# Designing a nanobody against a DUF6434 domain-containing protein

The target is a DUF6434 domain-containing protein from Gammaproteobacteria.

Target sequence: MDNVDWHKNHINDSTIITDSYKTTQNVRRYFKSKFGENFKFDRDFMNWINNATGLTMGDASEEWAKRQKSK

Starting nanobody, numbered sequentially along the chain: QVQLVESGGGLVQAGDSLTLSCAASGRTDSILAMGWFRQHPGKEREFVASIYSYSGTTYYADSVKGRFTISRDDVKNMVYLQMNSLKPEDTAVYYCAARRRRPGARPGEYYDYWGQGTQVTVSS

Predicted starting complex, target first:
Amino acid sequence: MDNVDWHKNHINDSTIITDSYKTTQNVRRYFKSKFGENFKFDRDFMNWINNATGLTMGDASEEWAKRQKSK
Amino acid sequence: QVQLVESGGGLVQAGDSLTLSCAASGRTDSILAMGWFRQHPGKEREFVASIYSYSGTTYYADSVKGRFTISRDDVKNMVYLQMNSLKPEDTAVYYCAARRRRPGARPGEYYDYWGQGTQVTVSS
Repeated sequence: MDNVDWHKNHINDSTIITDSYKTTQNVRRYFKSKFGENFKFDRDFMNWINNATGLTMGDASEEWAKRQKSK
Repeated sequence: QVQLVESGGGLVQAGDSLTLSCAASGRTDSILAMGWFRQHPGKEREFVASIYSYSGTTYYADSVKGRFTISRDDVKNMVYLQMNSLKPEDTAVYYCAARRRRPGARPGEYYDYWGQGTQVTVSS
């Protein structure tokens, strides 16, 4: 099992979401780099990502993009 | 359950082009990404290309960048691998693969569904 320091490690599309996942400022920077400085978690997406162990951060970005167009 | 069926493999000469197809059926609405892997004789499967279902974002192994193109047809639930400028080193069994969300996945088992494979042979 890969250990990720969600506060310090570099996060990219290949980073696996582990059981230790936390929505940190490092995670927010990752999403802002992909979707812009106005990116904000909503409750539904926060819940989704907290249950996404085993997927990658690239997978999470795909899910976010899908959800935004349905709004 | 998702079923994947590859087609389009065959024998070609170096420099030729070939298109592989992968038909997906079953519960396909939850697929996050599809991709292609290949297995050279006596070696482990290696990543070739992948495409995300919604955004269409693509990733390629360094060995195929600029020569191979992955694409998808949402209506037909098809994924394609266009292989240009083929080399003898591209000779392998090519597998279509798909992944969905799953808790606790190990890195080596990242893709949940696999096709049967299709042989590509490139002669010099």

All structures and effects on binding described here are a model's predictions, plausible estimates that have not been measured.

## 1. What does R101I do in CDR3?

R101I gives a predicted gain, and this candidate becomes the template, the design on which further mutations are made. The starting nanobody has no reliably modelled position on the target. With isoleucine it finds one, with Ile101 resting against the target's Trp48, Leu55 and Glu63. A compact, nonpolar side chain probably suits the tryptophan and leucine better than a long, charged arginine.

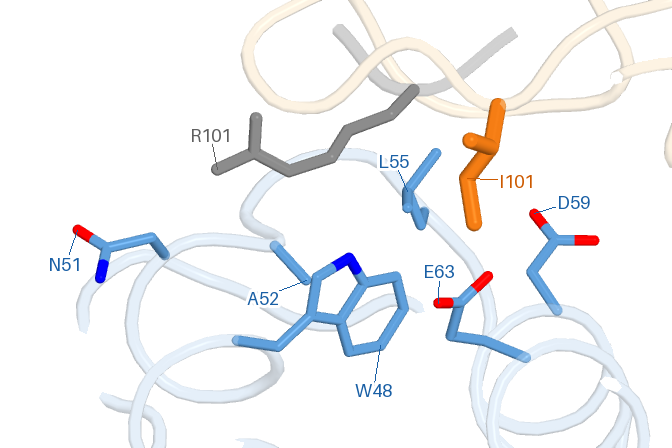
R101I, with the old side chain in gray, the new one in orange and target residues, including Trp48, Leu55 and Glu63, in blue. These views use one predicted model apiece and draw its polar contacts as dashes; the description keeps to bonds found in a majority of the models.

## 2. How does T57D fare in CDR2?

Predicted binding is about the same, so the template keeps Thr57. The threonine has no consistent contact with the target. Aspartate forms a salt bridge with the target's Lys34 but also lies near its negatively charged Asp13, and the attraction and repulsion may cancel.

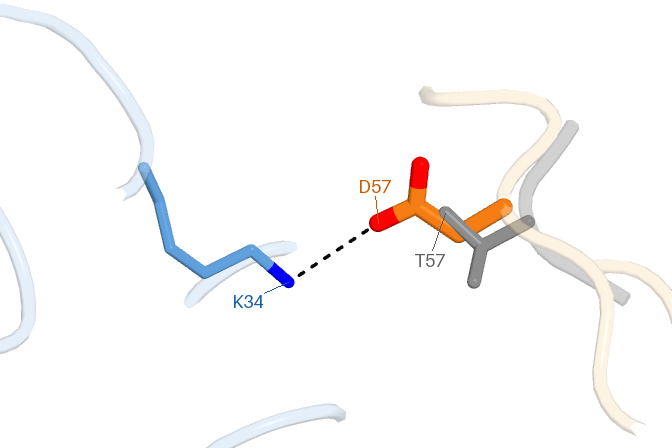
T57D beside the target's Lys34.

## 3. What follows from P107L in CDR3?

The candidate scores level with the template and is set aside. Pro107 only grazes the target's Ile16 and Gly54, whereas leucine sits firmly against Ile16. Pairing nonpolar side chains is often useful, but here it brings no clear advantage.

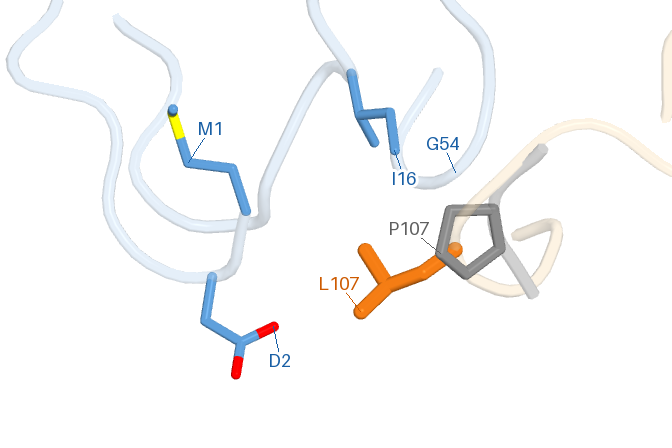
P107L with the target's Met1, Asp2, Ile16 and Gly54.

## 4. What happens with Y54N in CDR2?

Y54N brings a predicted loss and is dropped. The binder's Tyr54 lies along Glu62, Ala65 and Lys66 of a target helix, and its backbone hydrogen-bonds to Glu62. With asparagine, the model no longer places the nanobody with confidence. A small polar side chain probably cannot cover this stretch of helix as the ring does.

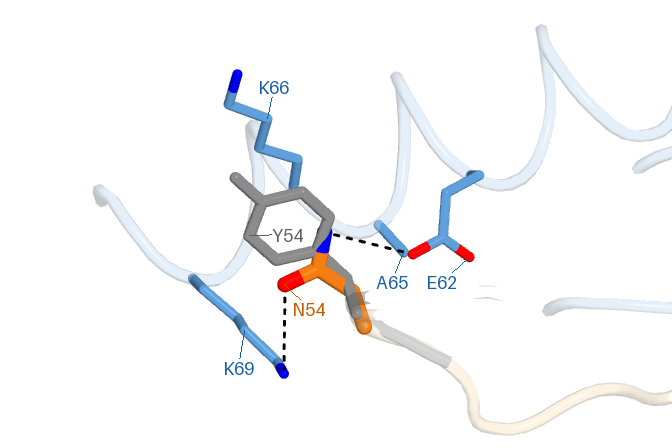
Y54N with the target's Glu62, Ala65, Lys66 and Lys69.

## 5. Does D29Q matter in CDR1?

It leaves predicted binding essentially unchanged, and the template stays. Asp29 just brushes the target's Lys66, and glutamine finds no lasting partner. A backbone hydrogen bond appears between the binder's Gly108 and the target's Gly54, without an overall benefit. Position 29 seems peripheral.

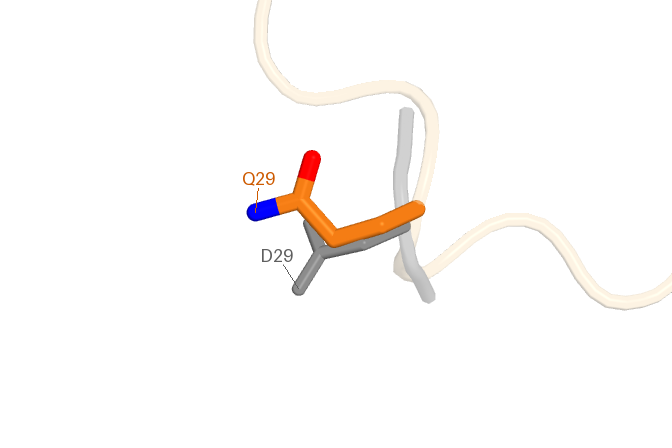
D29Q, with no target residue close enough to be drawn.

## 6. What is the effect of E109I in CDR3?

Predicted binding is stronger, making this the new template. Glu109 has no regular partner, while isoleucine nestles against the target's Thr56. The backbone bond from the binder's Gly108 to the target's Gly54 forms too, although Ile101 loses touch with the target's Glu63. Since that bond also appears with D29Q to no advantage, the nonpolar contact or the removal of a negative charge is the likelier cause.

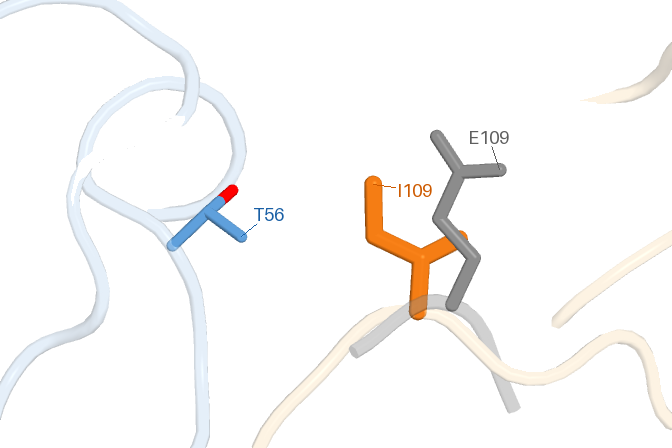
E109I beside the target's Thr56.

## 7. How does the design respond to S55V in CDR2?

This candidate scores far below the template and is discarded. The binder's Ser55 hydrogen-bonds to the target's Glu62 through both backbone and side chain. Valine keeps the backbone bond and adds contact with the target's Phe35 and Ser61, but it has no hydroxyl to offer. A backbone bond between the binder's Gly104 and the target's Thr53 also disappears. The added packing apparently cannot replace the lost polar bonds.

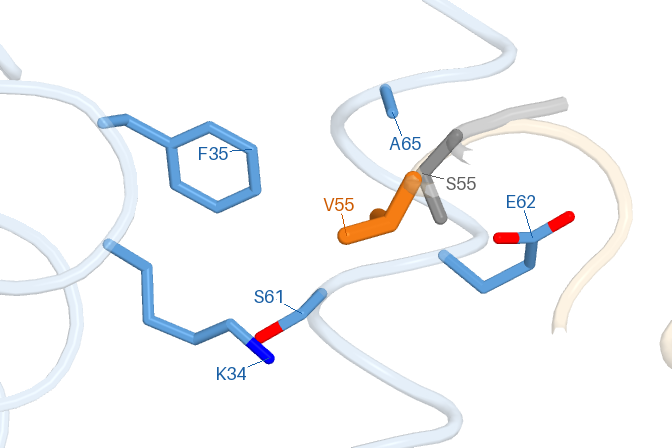
S55V with the target's Phe35, Ser61, Glu62 and Ala65.

## 8. What comes of Y52R in CDR2?

The result is a large predicted loss, so Tyr52 stays. This tyrosine fits against the target's Gly58, Asp59 and Glu62, hydrogen-bonding to the backbone and side chain of Asp59. With arginine, the nanobody's placement becomes uncertain. A positive charge might seem suited to these acidic residues, but the flat ring and its hydroxyl appear to matter more.

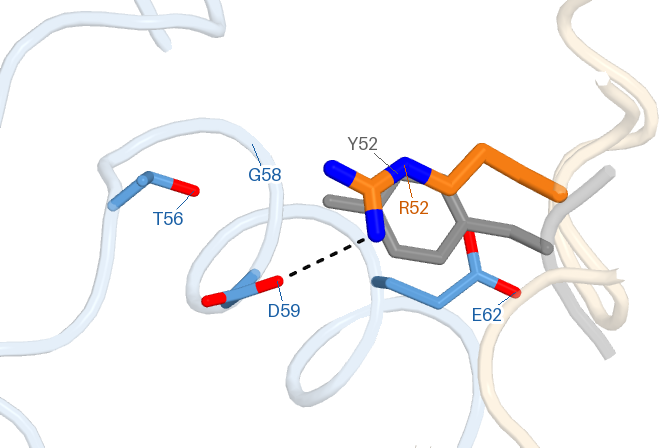
Y52R with the target's Gly58, Asp59 and Glu62.

## 9. What do L32R, Y54I and R106K do together?

They produce a large predicted gain, and the template takes all three. In CDR1, Leu32 touches the target's Asp59 and Glu62, whereas arginine lies against its Lys66 despite their shared charge. In CDR2, Ile54 keeps the backbone bond to the target's Glu62, loses the one to Lys69, and covers Glu62, Ala65, Lys66 and Lys69. In CDR3, Arg106 skims the target's Gly54, and lysine makes no persistent contact.

Elsewhere, the binder's Ile101 now reaches the target's Asp59 and Glu62, while Gly104 loses its bond to the target's Thr53. This candidate alone cannot show which mutation is responsible for the gain.

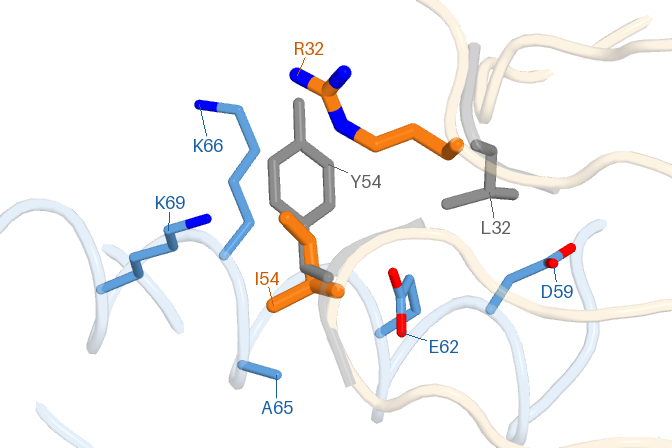
Y54I and L32R with the target's Asp59, Glu62, Lys66 and Lys69.

## 10. What does the reversal R32L show in CDR1?

Predicted binding is weaker, so the template retains Arg32. Leucine returns to the target's Asp59 and Glu62, and the binder's Gly104 regains its bond to the target's Thr53, but Ile101 loses its contacts with Asp59 and Glu62. This isolates a contribution from Arg32. It may leave room for Ile101 while bringing positive charge near an acidic surface.

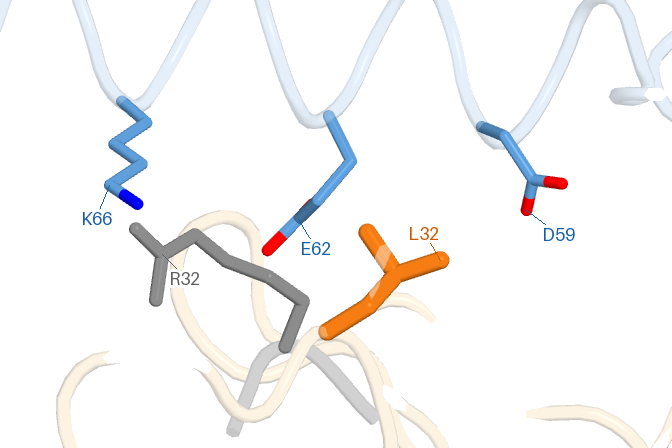
R32L with the target's Asp59, Glu62 and Lys66.

## 11. Where does R102A in CDR3 leave the design?

The candidate falls far below the template in predicted binding and is not kept. Arginine and alanine both make only glancing contact with the target's Leu55, so their own contacts do not explain the drop. The binder's Ile109 does come away from the target's Thr56, which suggests that Arg102 helps shape the loop.

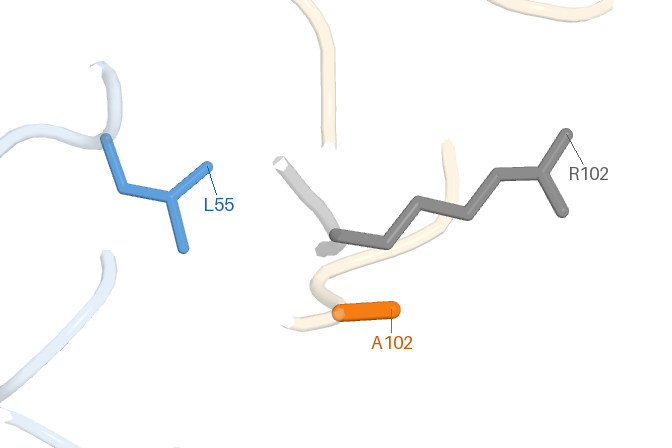
R102A beside the target's Leu55.

## 12. How do Y59R, I101S and P103Y fare as a set?

Together they make predicted binding much weaker, and none is carried forward. In the template, Tyr59 of CDR2 leans on the target's Asp13 and hydrogen-bonds to it. In CDR3, Ile101 meets the target's Leu55, Asp59 and Glu62, and Pro103 also presses on Leu55. After the mutations, the model finds no dependable arrangement for the complex. The loss cannot be assigned to any one of them.

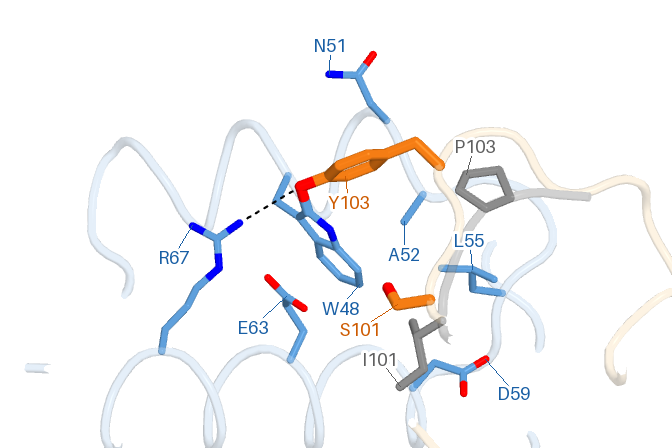
I101S and P103Y with target residues including Trp48, Leu55, Asp59 and Glu63.

## 13. What is the result of G108N in CDR3?

A large predicted loss follows, and the template keeps Gly108. This glycine forms a backbone-to-backbone hydrogen bond with the target's Gly54, which asparagine reduces to a faint touch. Having no side chain, glycine can approach closely and adopt unusual backbone angles, either of which may be needed here.

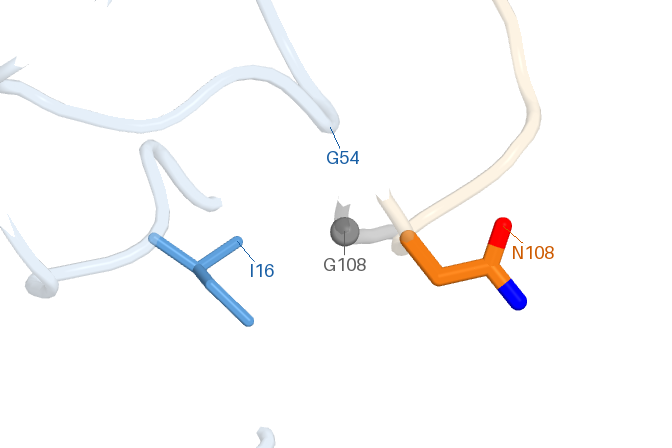
G108N with the target's Ile16 and Gly54.

## 14. What does P103G do in CDR3?

It scores far below the template and is rejected. The binder's Pro103 sits against the target's Leu55, and with glycine the complex is no longer modelled reliably. Proline offers both a nonpolar ring and a stiff backbone, and losing either could be costly.

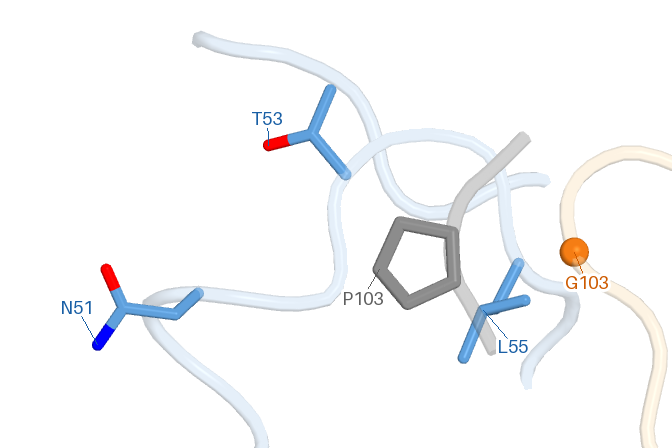
P103G with the target's Asn51, Thr53 and Leu55.

## 15. How does I101V compare in CDR3?

Predicted binding is much weaker, so Ile101 remains. Valine still touches the target's Leu55 but no longer reaches Asp59 or Glu62. The binder's Arg32 gains a salt bridge with the target's Glu63, which does not make up the difference. Valine is just one carbon smaller, so this site appears very sensitive to size.

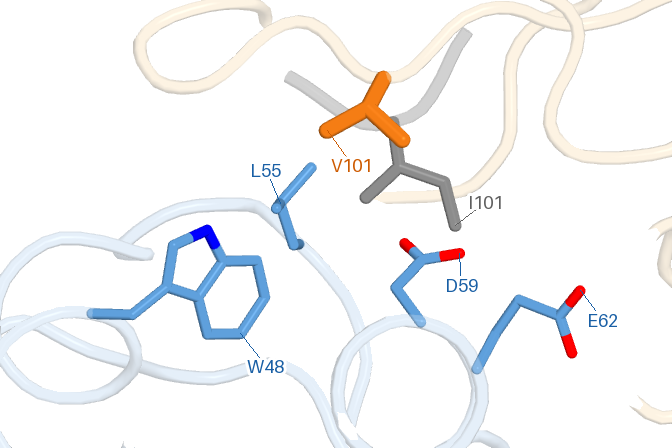
I101V with the target's Trp48, Leu55, Asp59 and Glu62.

## 16. What about I101H at the same position?

I101H gives a large predicted loss, leaving the template as it is. Histidine gives up isoleucine's contacts with the target's Leu55, Asp59 and Glu62 and merely grazes Glu63. The binder's Arg32 again forms a salt bridge with the target's Glu63, but no longer rests on Lys66. A flat, polar ring seems a poor match for the space isoleucine fills.

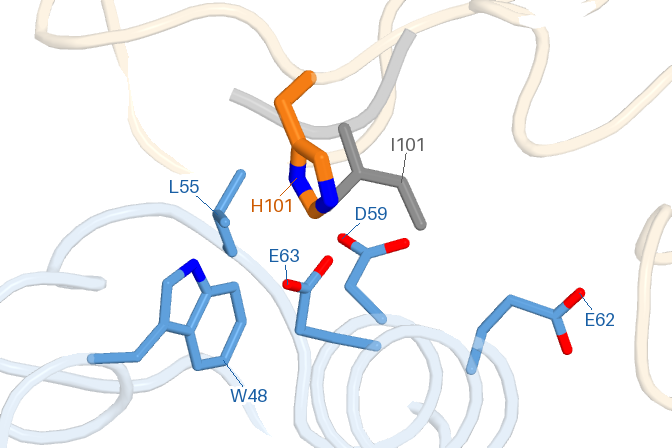
I101H with the target's Leu55, Asp59, Glu62 and Glu63.

## 17. What does the reversal I54Y show in CDR2?

The candidate scores above the template and replaces it. Like isoleucine, tyrosine covers the target's Glu62, Ala65, Lys66 and Lys69 and keeps the backbone bond to Glu62. The binder's Arg32 now also engages Glu62 through packing, a salt bridge and a hydrogen bond to its backbone, while the binder's Ser53 loses a backbone bond to that glutamate. The broad ring may cover the helix better or help position Arg32. Y54I therefore probably did not drive the gain in candidate 9.

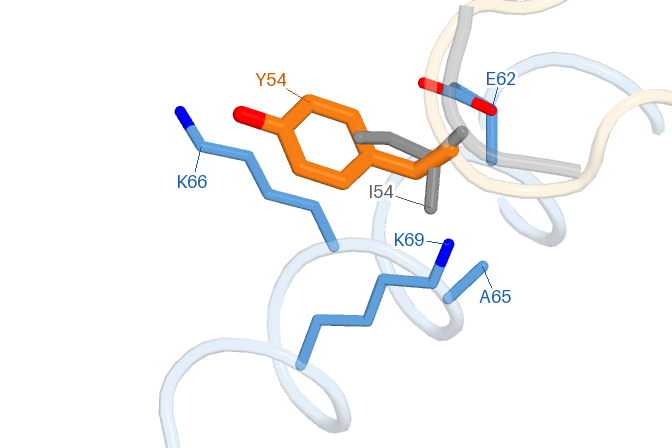
I54Y with the target's Glu62, Ala65, Lys66 and Lys69.

## The resulting design

Candidate 17 is the best overall, with far stronger predicted binding than the start and a confidently modelled interface. It carries L32R, R101I, R106K and E109I, although R106K is never tested alone.

Final sequence: QVQLVESGGGLVQAGDSLTLSCAASGRTDSIRAMGWFRQHPGKEREFVASIYSYSGTTYYADSVKGRFTISRDDVKNMVYLQMNSLKPEDTAVYYCAARRIRPGAKPGIYYDYWGQGTQVTVSS

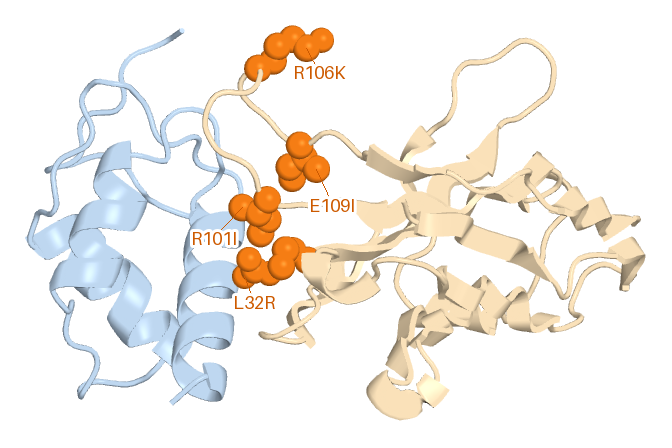
The final complex, with the target in pale blue, the binder in pale orange and the side chains that differ from the start as orange spheres.

## What this target wants from a binder

Along the target's helix from Gly58 to Lys69, the predictions favor broad side chains and well-placed hydrogen bond donors, centered on Asp59 and Glu62. In the binder, that means tyrosines at 52 and 54, a serine hydroxyl at 55, and arginine at 32, which ends up forming salt bridges with the target's Glu62 and Glu63. The binder's Arg99 pairs with the target's Asp59 and Tyr59 bonds to its Asp13, though neither is varied alone.

At the target's loop from Gly54 to Thr56, the predictions favor nonpolar contact and a close backbone fit. The binder's Ile101 and Pro103 meet Leu55, Ile109 meets Thr56, and Gly108 bonds to Gly54. Arg102 is worth keeping despite its slight contact, whereas the mutations tried at 29, 57 and 107 make little difference.

The predictions disfavor a smaller or polar residue at 101, a side chain at 108, glycine at 103 and a small polar residue at 54. They also argue against trading Ser55's hydroxyl for nonpolar contact, or Tyr52's ring for a positive charge.